Target, a glycosyltransferase family 2 protein from an Elusimicrobiota bacterium (possibly a single domain): MTEGAGRHALKKLEGLTIAVPAYNEEATLEPVVRECLAVAPAVAAAFEVLIIDDASRDRTPALAESLAGLPGVRVVHHQENRGFGGSQETAFREAAQPFIVLVPGDGQFPPADIPLLVRAAPQADIVLGYRTERKDPLQRRIQTRALSFVARRLLGLPFRDVNWVKLYRTKLVRGLSIESRRIGVDCEVLLKAKARGARFSEAMVSYLPRSGGSAASLRLPTVLKTAGELFGLWLRLKRGTLRA

Starting design, a 70-residue minibinder: DLEAFREYLRSRFPEEYAEIIYDMARRAEEAGVDLYELIYFILLFIMGSEDAEEYGYTEEDMEEALRYLD

The predicted pose of the binder on its target:
Amino acid sequence: MTEGAGRHALKKLEGLTIAVPAYNEEATLEPVVRECLAVAPAVAAAFEVLIIDDASRDRTPALAESLAGLPGVRVVHHQENRGFGGSQETAFREAAQPFIVLVPGDGQFPPADIPLLVRAAPQADIVLGYRTERKDPLQRRIQTRALSFVARRLLGLPFRDVNWVKLYRTKLVRGLSIESRRIGVDCEVLLKAKARGARFSEAMVSYLPRSGGSAASLRLPTVLKTAGELFGLWLRLKRGTLRA
Amino acid sequence: DLEAFREYLRSRFPEEYAEIIYDMARRAEEAGVDLYELIYFILLFIMGSEDAEEYGYTEEDMEEALRYLD
Repeated sequence: MTEGAGRHALKKLEGLTIAVPAYNEEATLEPVVRECLAVAPAVAAAFEVLIIDDASRDRTPALAESLAGLPGVRVVHHQENRGFGGSQETAFREAAQPFIVLVPGDGQFPPADIPLLVRAAPQADIVLGYRTERKDPLQRRIQTRALSFVARRLLGLPFRDVNWVKLYRTKLVRGLSIESRRIGVDCEVLLKAKARGARFSEAMVSYLPRSGGSAASLRLPTVLKTAGELFGLWLRLKRGTLRA
Repeated sequence: DLEAFREYLRSRFPEEYAEIIYDMARRAEEAGVDLYELIYFILLFIMGSEDAEEYGYTEEDMEEALRYLD
């Protein structure tokens, strides 16, 4: 009863760039982009969808070019794989609108949830979407909790979910130098935004099962690269050498 | 004692991984960082790997870690 009455007051953003990073997402890219286009008019007066192809090896580049024929859609192609960090830098540099949301091309975040982030935007420079009720394997639940532990206790980032979809005020994040390339990217951006005096808010959002491709491997080499990235951030934070 | 820790790591992990973990611990000590906290979060990440049981971590160890983190 309470939710329905309060929601008719959603205030649109002046402008929104929906950035869609993609690496080998030929199965999910088109539906994600079309859903972003469908929701954008409800949340922003002006908008664009910015596809960032991270040197994909499947049909993603050709599909992205085809989608760029749609009104409001642009494509940027990387010449080499730059990872999530490089795609995020590209989004922050190339966004034409005063707000950015990064929507993964894998279909695990429903674009219909963008309004949930926008509702929290008037009070914040960054709105962090957080996932609840996840049915993950035991190992993945430990990884998620370990990341939350590191972010909260060691990095001073007291958020429920640092590695999910976020809405950013473009001026706050434009020009950030991002050294991390993996999971540490989100923590690095949040740390640098915090140092710039950013206001933060959180919003509960959905998490959908992966509909195509295979889940990323969580074997020891990958886990160690993640730990090393977070460790490097921690050292730079402790020594005061974290570059803005 | 870092040398004792290095020997422990070599007894548990392939040498290439043991050296990566050891290097992080060594750099933390040089920076004056609390080694206990560093070792703890490294071990948490390792317990979350798909192959954690190959390195001697049981399902009970993993569930205990989750209870601690709640």

The site is a largely hydrophobic helical surface formed by target residues 138–154 and 220–239, bordered by arginines and by a loop at 216–219. Below, residues numbered up to 70 are the binder's, and higher numbers are the target's. All structures and binding effects are computed, not measured. Each mutant is built on and compared with the reference, the best design so far, which at first is the starting design.

## Glu50Arg/Glu59Arg

Glu50, in a binder loop, pairs its backbone with Leu218 and lies against Arg219, while Glu59 in helix 4 grazes Leu138. This mutant is predicted to bind less tightly than the reference. It yields no reliable bound model. Repulsion from Arg219 is plausible, but the two charge reversals cannot be separated.

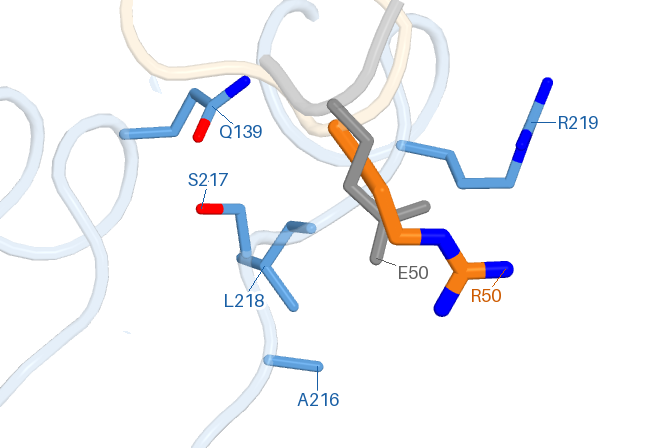
Glu50Arg near Gln139 and the Ala216–Arg219 loop, with the old side chain gray, the new one orange and target residues blue. Throughout, dashed lines are the polar contacts of just the one model drawn; the text follows the consensus of the predictions, so the two can differ.

## Glu59Asp

This substitution shortens the side chain that grazes Leu138 while keeping its charge. Predicted recognition of the target is poorer than in the reference. The complex cannot be modelled with confidence, which so marginal a contact does not explain. Aspartate's lower helix propensity may contribute.

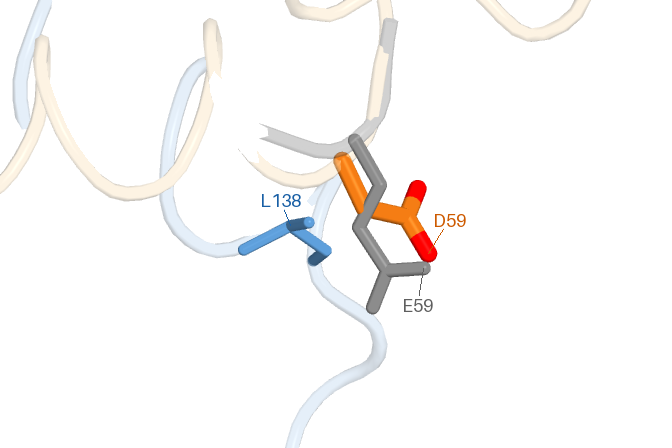
Glu59Asp beside target Leu138.

## Ala31Ser

Ala31 in helix 2 lightly brushes Leu235 and Arg239. For Ala31Ser, the computed binding verdict is neutral, and the reference stays. The new hydroxyl can hydrogen-bond to Arg239, but a bond at the interface's edge probably only replaces one with water.

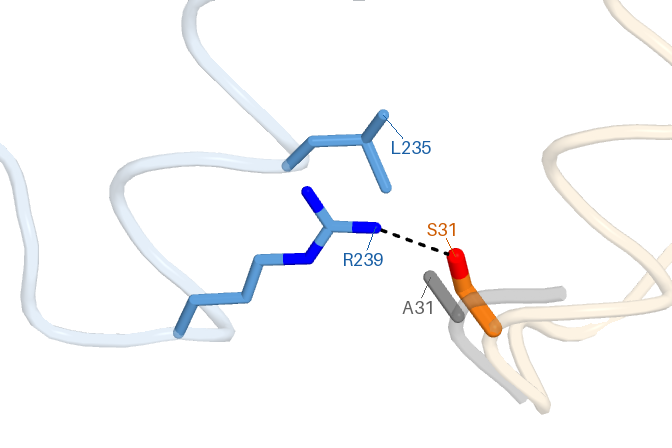
Ala31Ser with target Leu235 and Arg239.

## Gly48Tyr

Gly48, at the end of helix 3, just reaches Gln139, Ile142, Gln143 and Leu218. Taken alone, Gly48Tyr is expected to bind less tightly than the reference. No dependable binding mode emerges. The helix probably runs too close to the target here to admit a ring.

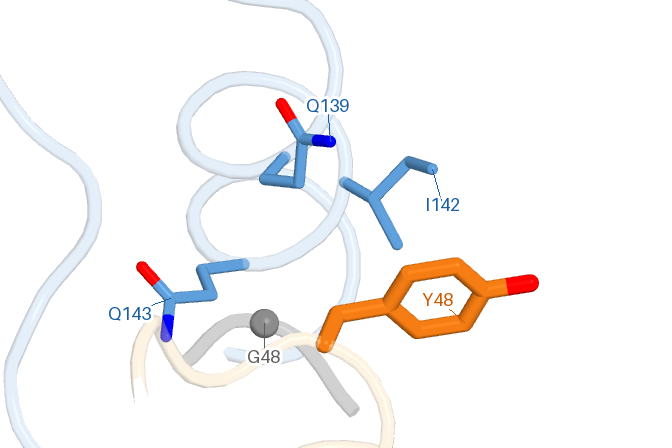
Gly48Tyr among target Gln139, Ile142 and Gln143.

## Leu38Ala

Leu38 in helix 3 rests against Phe231 and Trp234. In the Leu38Ala mutant, predicted recognition is greatly improved, and it becomes the reference. Ala38 touches only Trp234, while Val33 gains Leu235 and Lys238, and the Gly48 backbone bonds to Gln143. Removing bulk beside the target's aromatic rings seems to let the binder settle more closely.

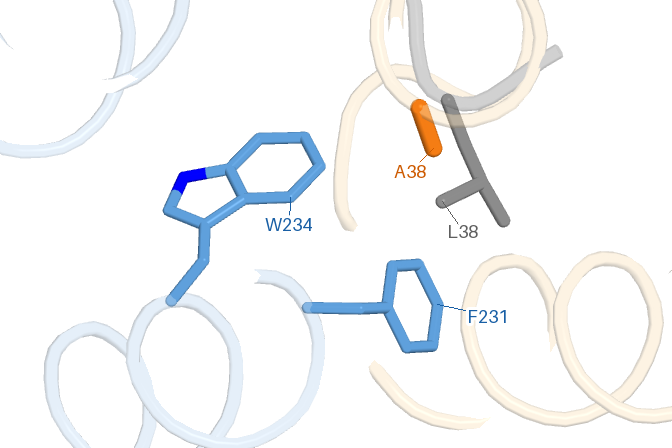
Leu38Ala next to target Phe231 and Trp234.

## Met47Glu

Met47 in helix 3 makes only glancing contact with Ile142. For Met47Glu, the predicted binding verdict is strongly unfavorable. Glutamate touches Ile142 just as lightly, but other contacts are lost, including Phe41 with Ala227. A charge in nonpolar surroundings may be costly, or the methionine may support the binder's own core.

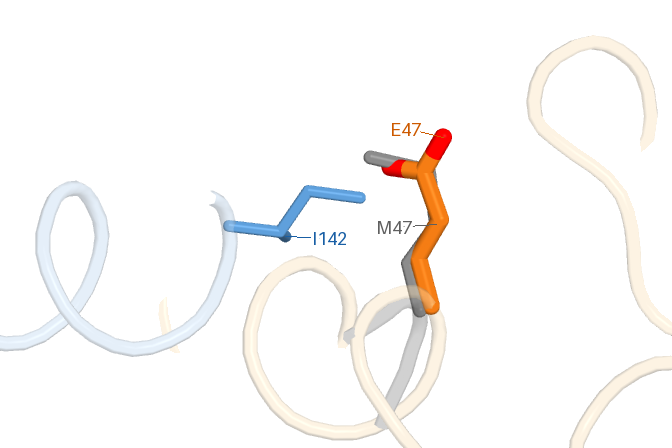
Met47Glu beside target Ile142.

## Ile21Trp

Ile21 in helix 2 sits at the fringe of Leu224. Ile21Trp is predicted to bind far less tightly than the reference. Tryptophan packs against Leu224 and Ala227, but Tyr17 loses Pro221, Ala28 loses Phe231 and Val33 loses Leu235. The large ring apparently makes its contacts by displacing the rest of the helix.

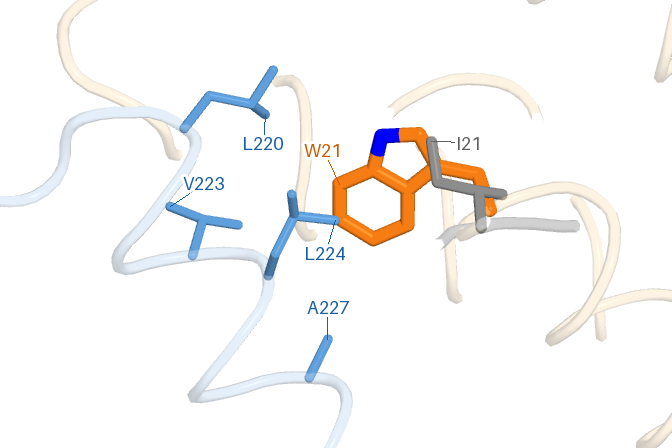
Ile21Trp with target Leu220, Val223, Leu224 and Ala227.

## Phe45Leu

Phe45 in helix 3 lies between the target helices, touching Gln143, Ala146, Val223, Thr226, Ala227 and Leu230. With Phe45Leu, modelled recognition is poorer than in the reference. Leucine keeps the backbone hydrogen bond to Gln143 but packs only against Ala146 and Ala227. It probably underfills a pocket that suits a ring.

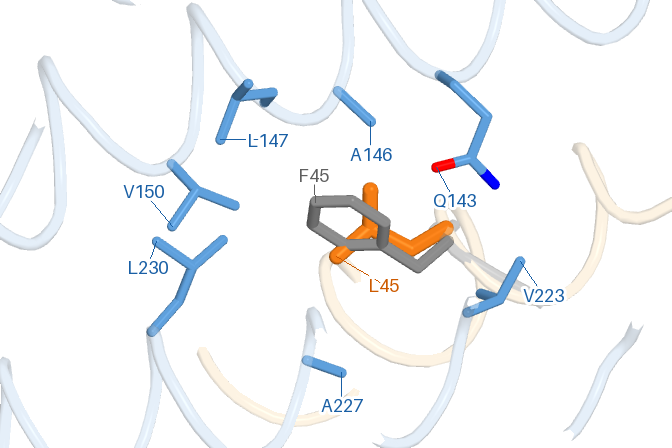
Phe45Leu amid target residues including Gln143, Ala146, Val223, Ala227 and Leu230.

## Asp51Met

Asp51, in the loop after helix 3, lies against Arg219 and Leu220 and hydrogen-bonds to the Leu220 backbone. For Asp51Met, the computed binding verdict is strongly unfavorable. Methionine retains only the packing on Leu220. The carboxylate likely anchors the loop by accepting a backbone hydrogen bond, which methionine is poorly equipped to do.

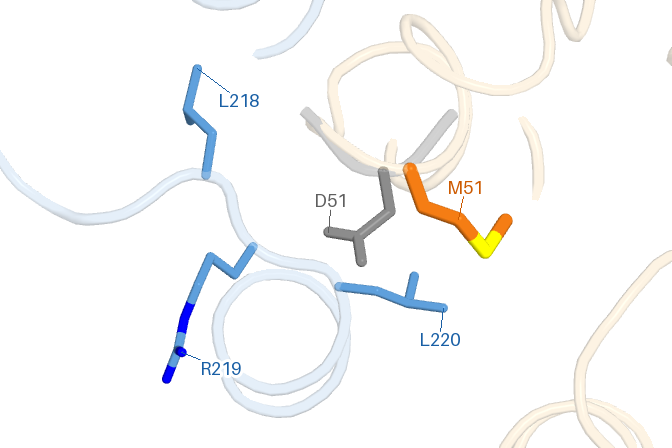
Asp51Met by target Leu218, Arg219 and Leu220.

## Glu50Pro

In the current reference, Glu50 pairs its backbone with Leu218 and forms a salt bridge with Arg219. Glu50Pro is expected to bind much less tightly. Proline touches Ser217 and Arg219, but both polar links disappear, and Phe41 and Phe45 lose some packing. Having neither an amide hydrogen nor a charge, and stiffening the loop, proline probably shifts the binder's seating.

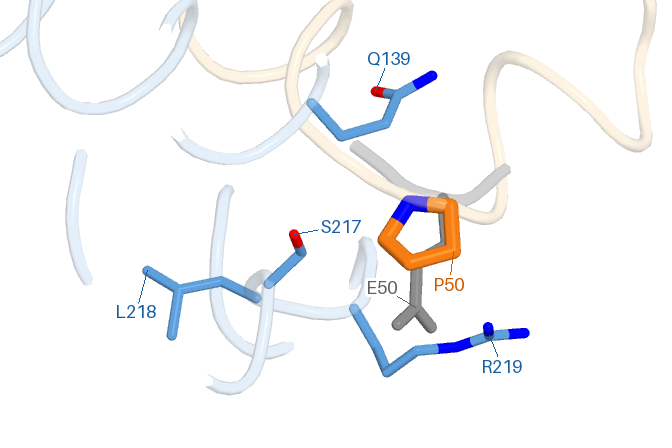
Glu50Pro near target Gln139, Ser217, Leu218 and Arg219.

## Glu37Leu/Glu50Phe

Glu37 in helix 3 forms a salt bridge with Arg153 and touches Leu154, while Glu50 engages Leu218 and Arg219. In this mutant, predicted recognition is poorer than in the reference. Leu37 packs against Leu154 and Trp234, and Phe50 meets Ser217 while keeping the backbone bond to Leu218. Both salt bridges are gone and the new packing seemingly fails to compensate, though neither substitution can be blamed individually.

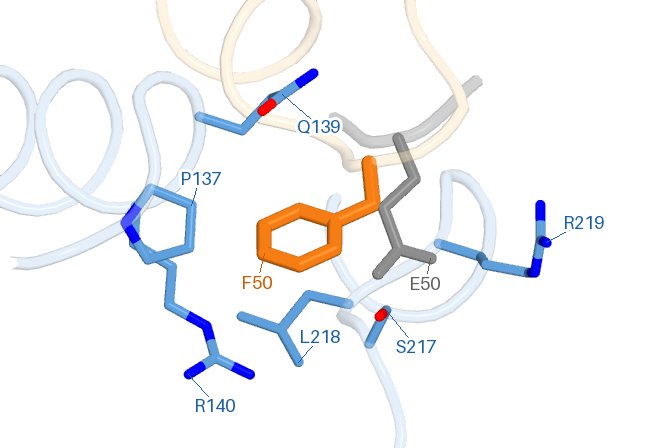
Glu50Phe with nearby target residues including Gln139, Ser217, Leu218 and Arg219.

## Leu44Trp

Leu44 in helix 3 rests on Ala146. For Leu44Trp, the modelled binding verdict is unfavorable. Despite its size, tryptophan only skims Ile142 and Ala146, and Glu53 loses its hydrogen bond to Gln139. This patch appears to offer no cavity for the ring.

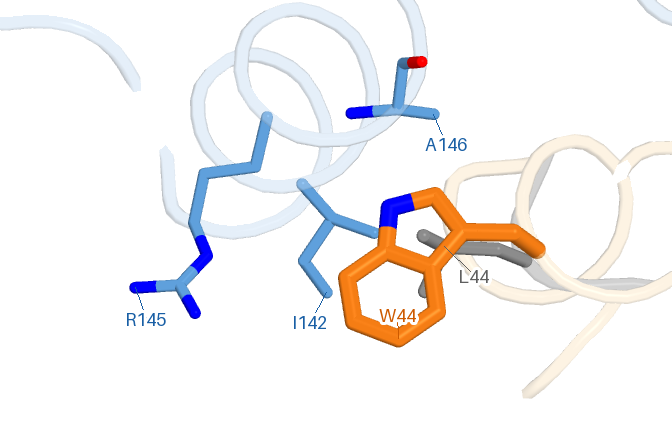
Leu44Trp near target Ile142, Arg145 and Ala146.

## Phe41Met

Phe41, central in helix 3, touches Phe149, Val150, Leu154, Ala227, Phe231 and Trp234. Taken alone, Phe41Met is predicted to bind more tightly than the reference, and it is carried forward. Methionine keeps all these partners except Trp234, and Phe45 loses Val223. The contacts do not explain the gain, but a flexible chain may fit this crowded groove with less strain.

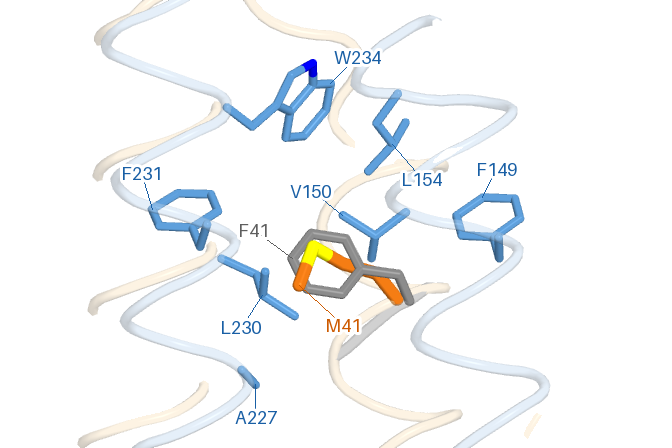
Phe41Met among target residues including Phe149, Val150, Leu154, Phe231 and Trp234.

## Val33Leu/Leu69Met

Val33, in the loop before helix 3, touches Trp234, Leu235 and Lys238, while Leu69 in helix 4 now has no lasting target contact. Predicted recognition is improved, and this mutant becomes the reference. Leu33 packs against Leu154 and Trp234, and Met69 reaches Arg145, Ala146 and Phe149. Longer hydrophobic side chains may seal both ends of the interface, although either substitution could account for the gain.

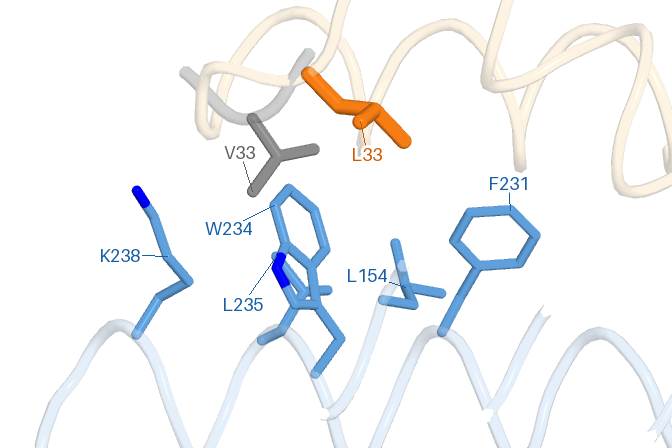
Val33Leu with target Leu154, Phe231, Trp234, Leu235 and Lys238.

## Glu54Gln

Glu54, in the loop before helix 4, forms a salt bridge with Arg219. For Glu54Gln, the computed binding verdict is neutral, so the reference is unchanged. Glutamine makes no persistent target contact. The bridge seems dispensable, perhaps because it is exposed and Asp51 also lies by Arg219.

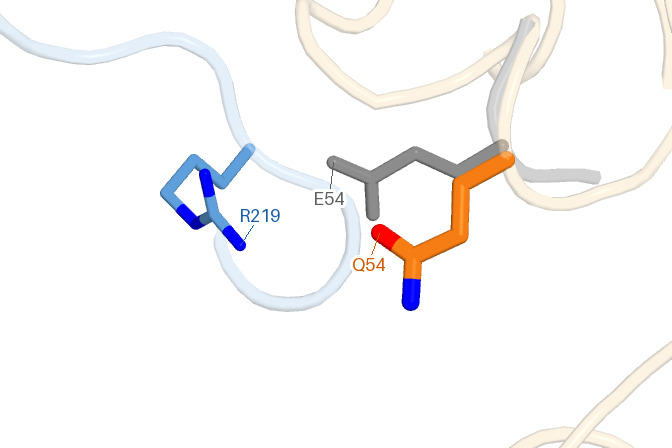
Glu54Gln beside target Arg219.

## Gly48Ser/Glu63Leu

The Gly48 backbone hydrogen-bonds to Gln143, and Glu63 in helix 4 touches Leu138. This mutant is expected to bind less tightly than the reference. Leu63 still meets Leu138, while Ser48 presses against Ile142 and Gln143 without the hydrogen bond. Crowding at position 48 would agree with Gly48Tyr, but an effect of Glu63Leu cannot be excluded.

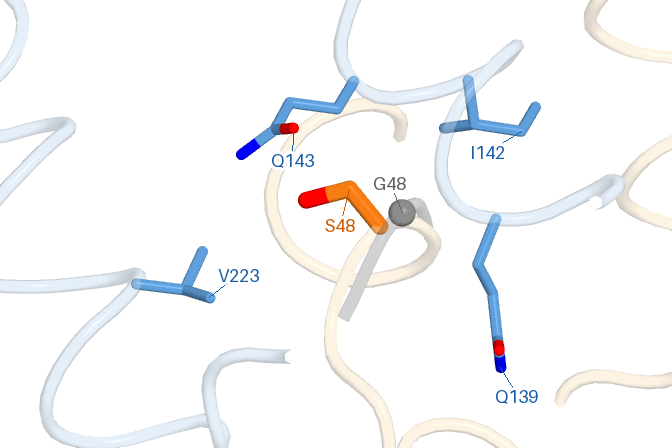
Gly48Ser among target Gln139, Ile142, Gln143 and Val223.

## Ala28Ser/Met69Trp

Ala28 in helix 2 lies against Phe231, and Met69 spans Arg145, Ala146 and Phe149. In this mutant, modelled recognition is poorer than in the reference. Ser28 still touches Phe231, but Trp69 keeps only Phe149. Either a hydroxyl against an aromatic face or a rigid ring replacing an adaptable chain could be responsible.

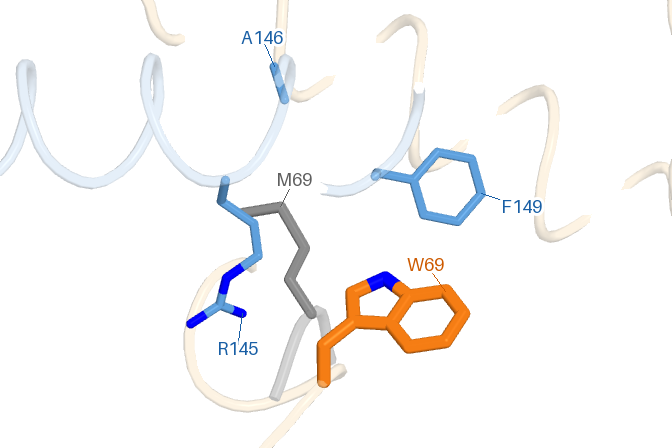
Met69Trp by target Arg145, Ala146 and Phe149.

## Ile42Lys

Ile42 in helix 3 packs against Phe231. For Ile42Lys, the predicted binding verdict is strongly unfavorable. No trustworthy complex is obtained. Lysine probably buries an unpaired charge in the hydrophobic center, and may disturb the binder's fold too.

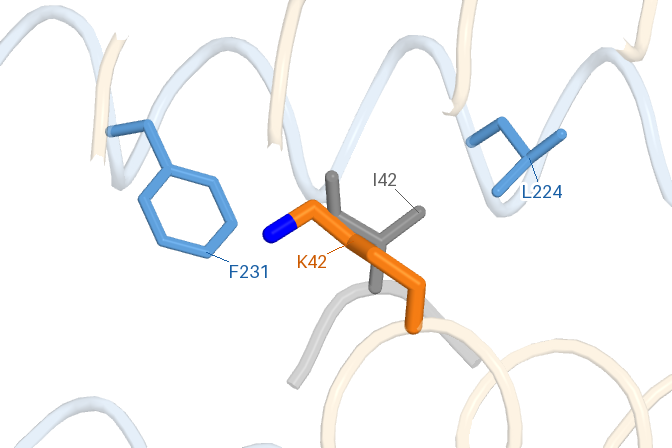
Ile42Lys near target Leu224 and Phe231.

## The best design and what the target wants

The best design overall is Val33Leu/Leu38Ala/Phe41Met/Leu69Met. It is predicted to bind far better than the starting design, with a confidently modelled interface.

Its sequence: DLEAFREYLRSRFPEEYAEIIYDMARRAEEAGLDLYEAIYMILLFIMGSEDAEEYGYTEEDMEEALRYMD

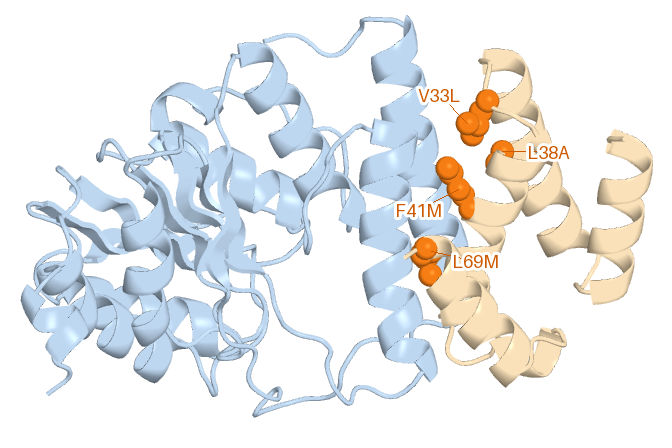
The whole final complex, with the target pale blue, the binder pale orange and side chains that differ from the start as orange spheres.

The predictions favor a hydrophobic helix 3 sized to the groove between the target helices. That means alanine rather than leucine at 38 beside Phe231 and Trp234, flexible methionine at 41 against Val150 and Leu154, nonpolar isoleucine at 42, and a phenylalanine ring at 45 between Ala146 and Leu230. Glycine at 48 allows a close approach to Gln143. At the ends, Leu33 and Met69 are favored as a pair.

Around this center, the models favor keeping Asp51 for its bond to the Leu220 backbone and Glu50 for its pairing with Leu218. Glu37 opposite Arg153 is also worth retaining, though it was never changed alone, and Glu59 is preferred for reasons that remain unclear. The Glu54 salt bridge and an added hydrogen bond at 31 make little computed difference.

The predictions argue against charges at 42 and 47, proline at 50, and large rings at 21, 44 and 48. On this surface, the fit of a side chain appears to matter more than its size or how many neighbors it touches.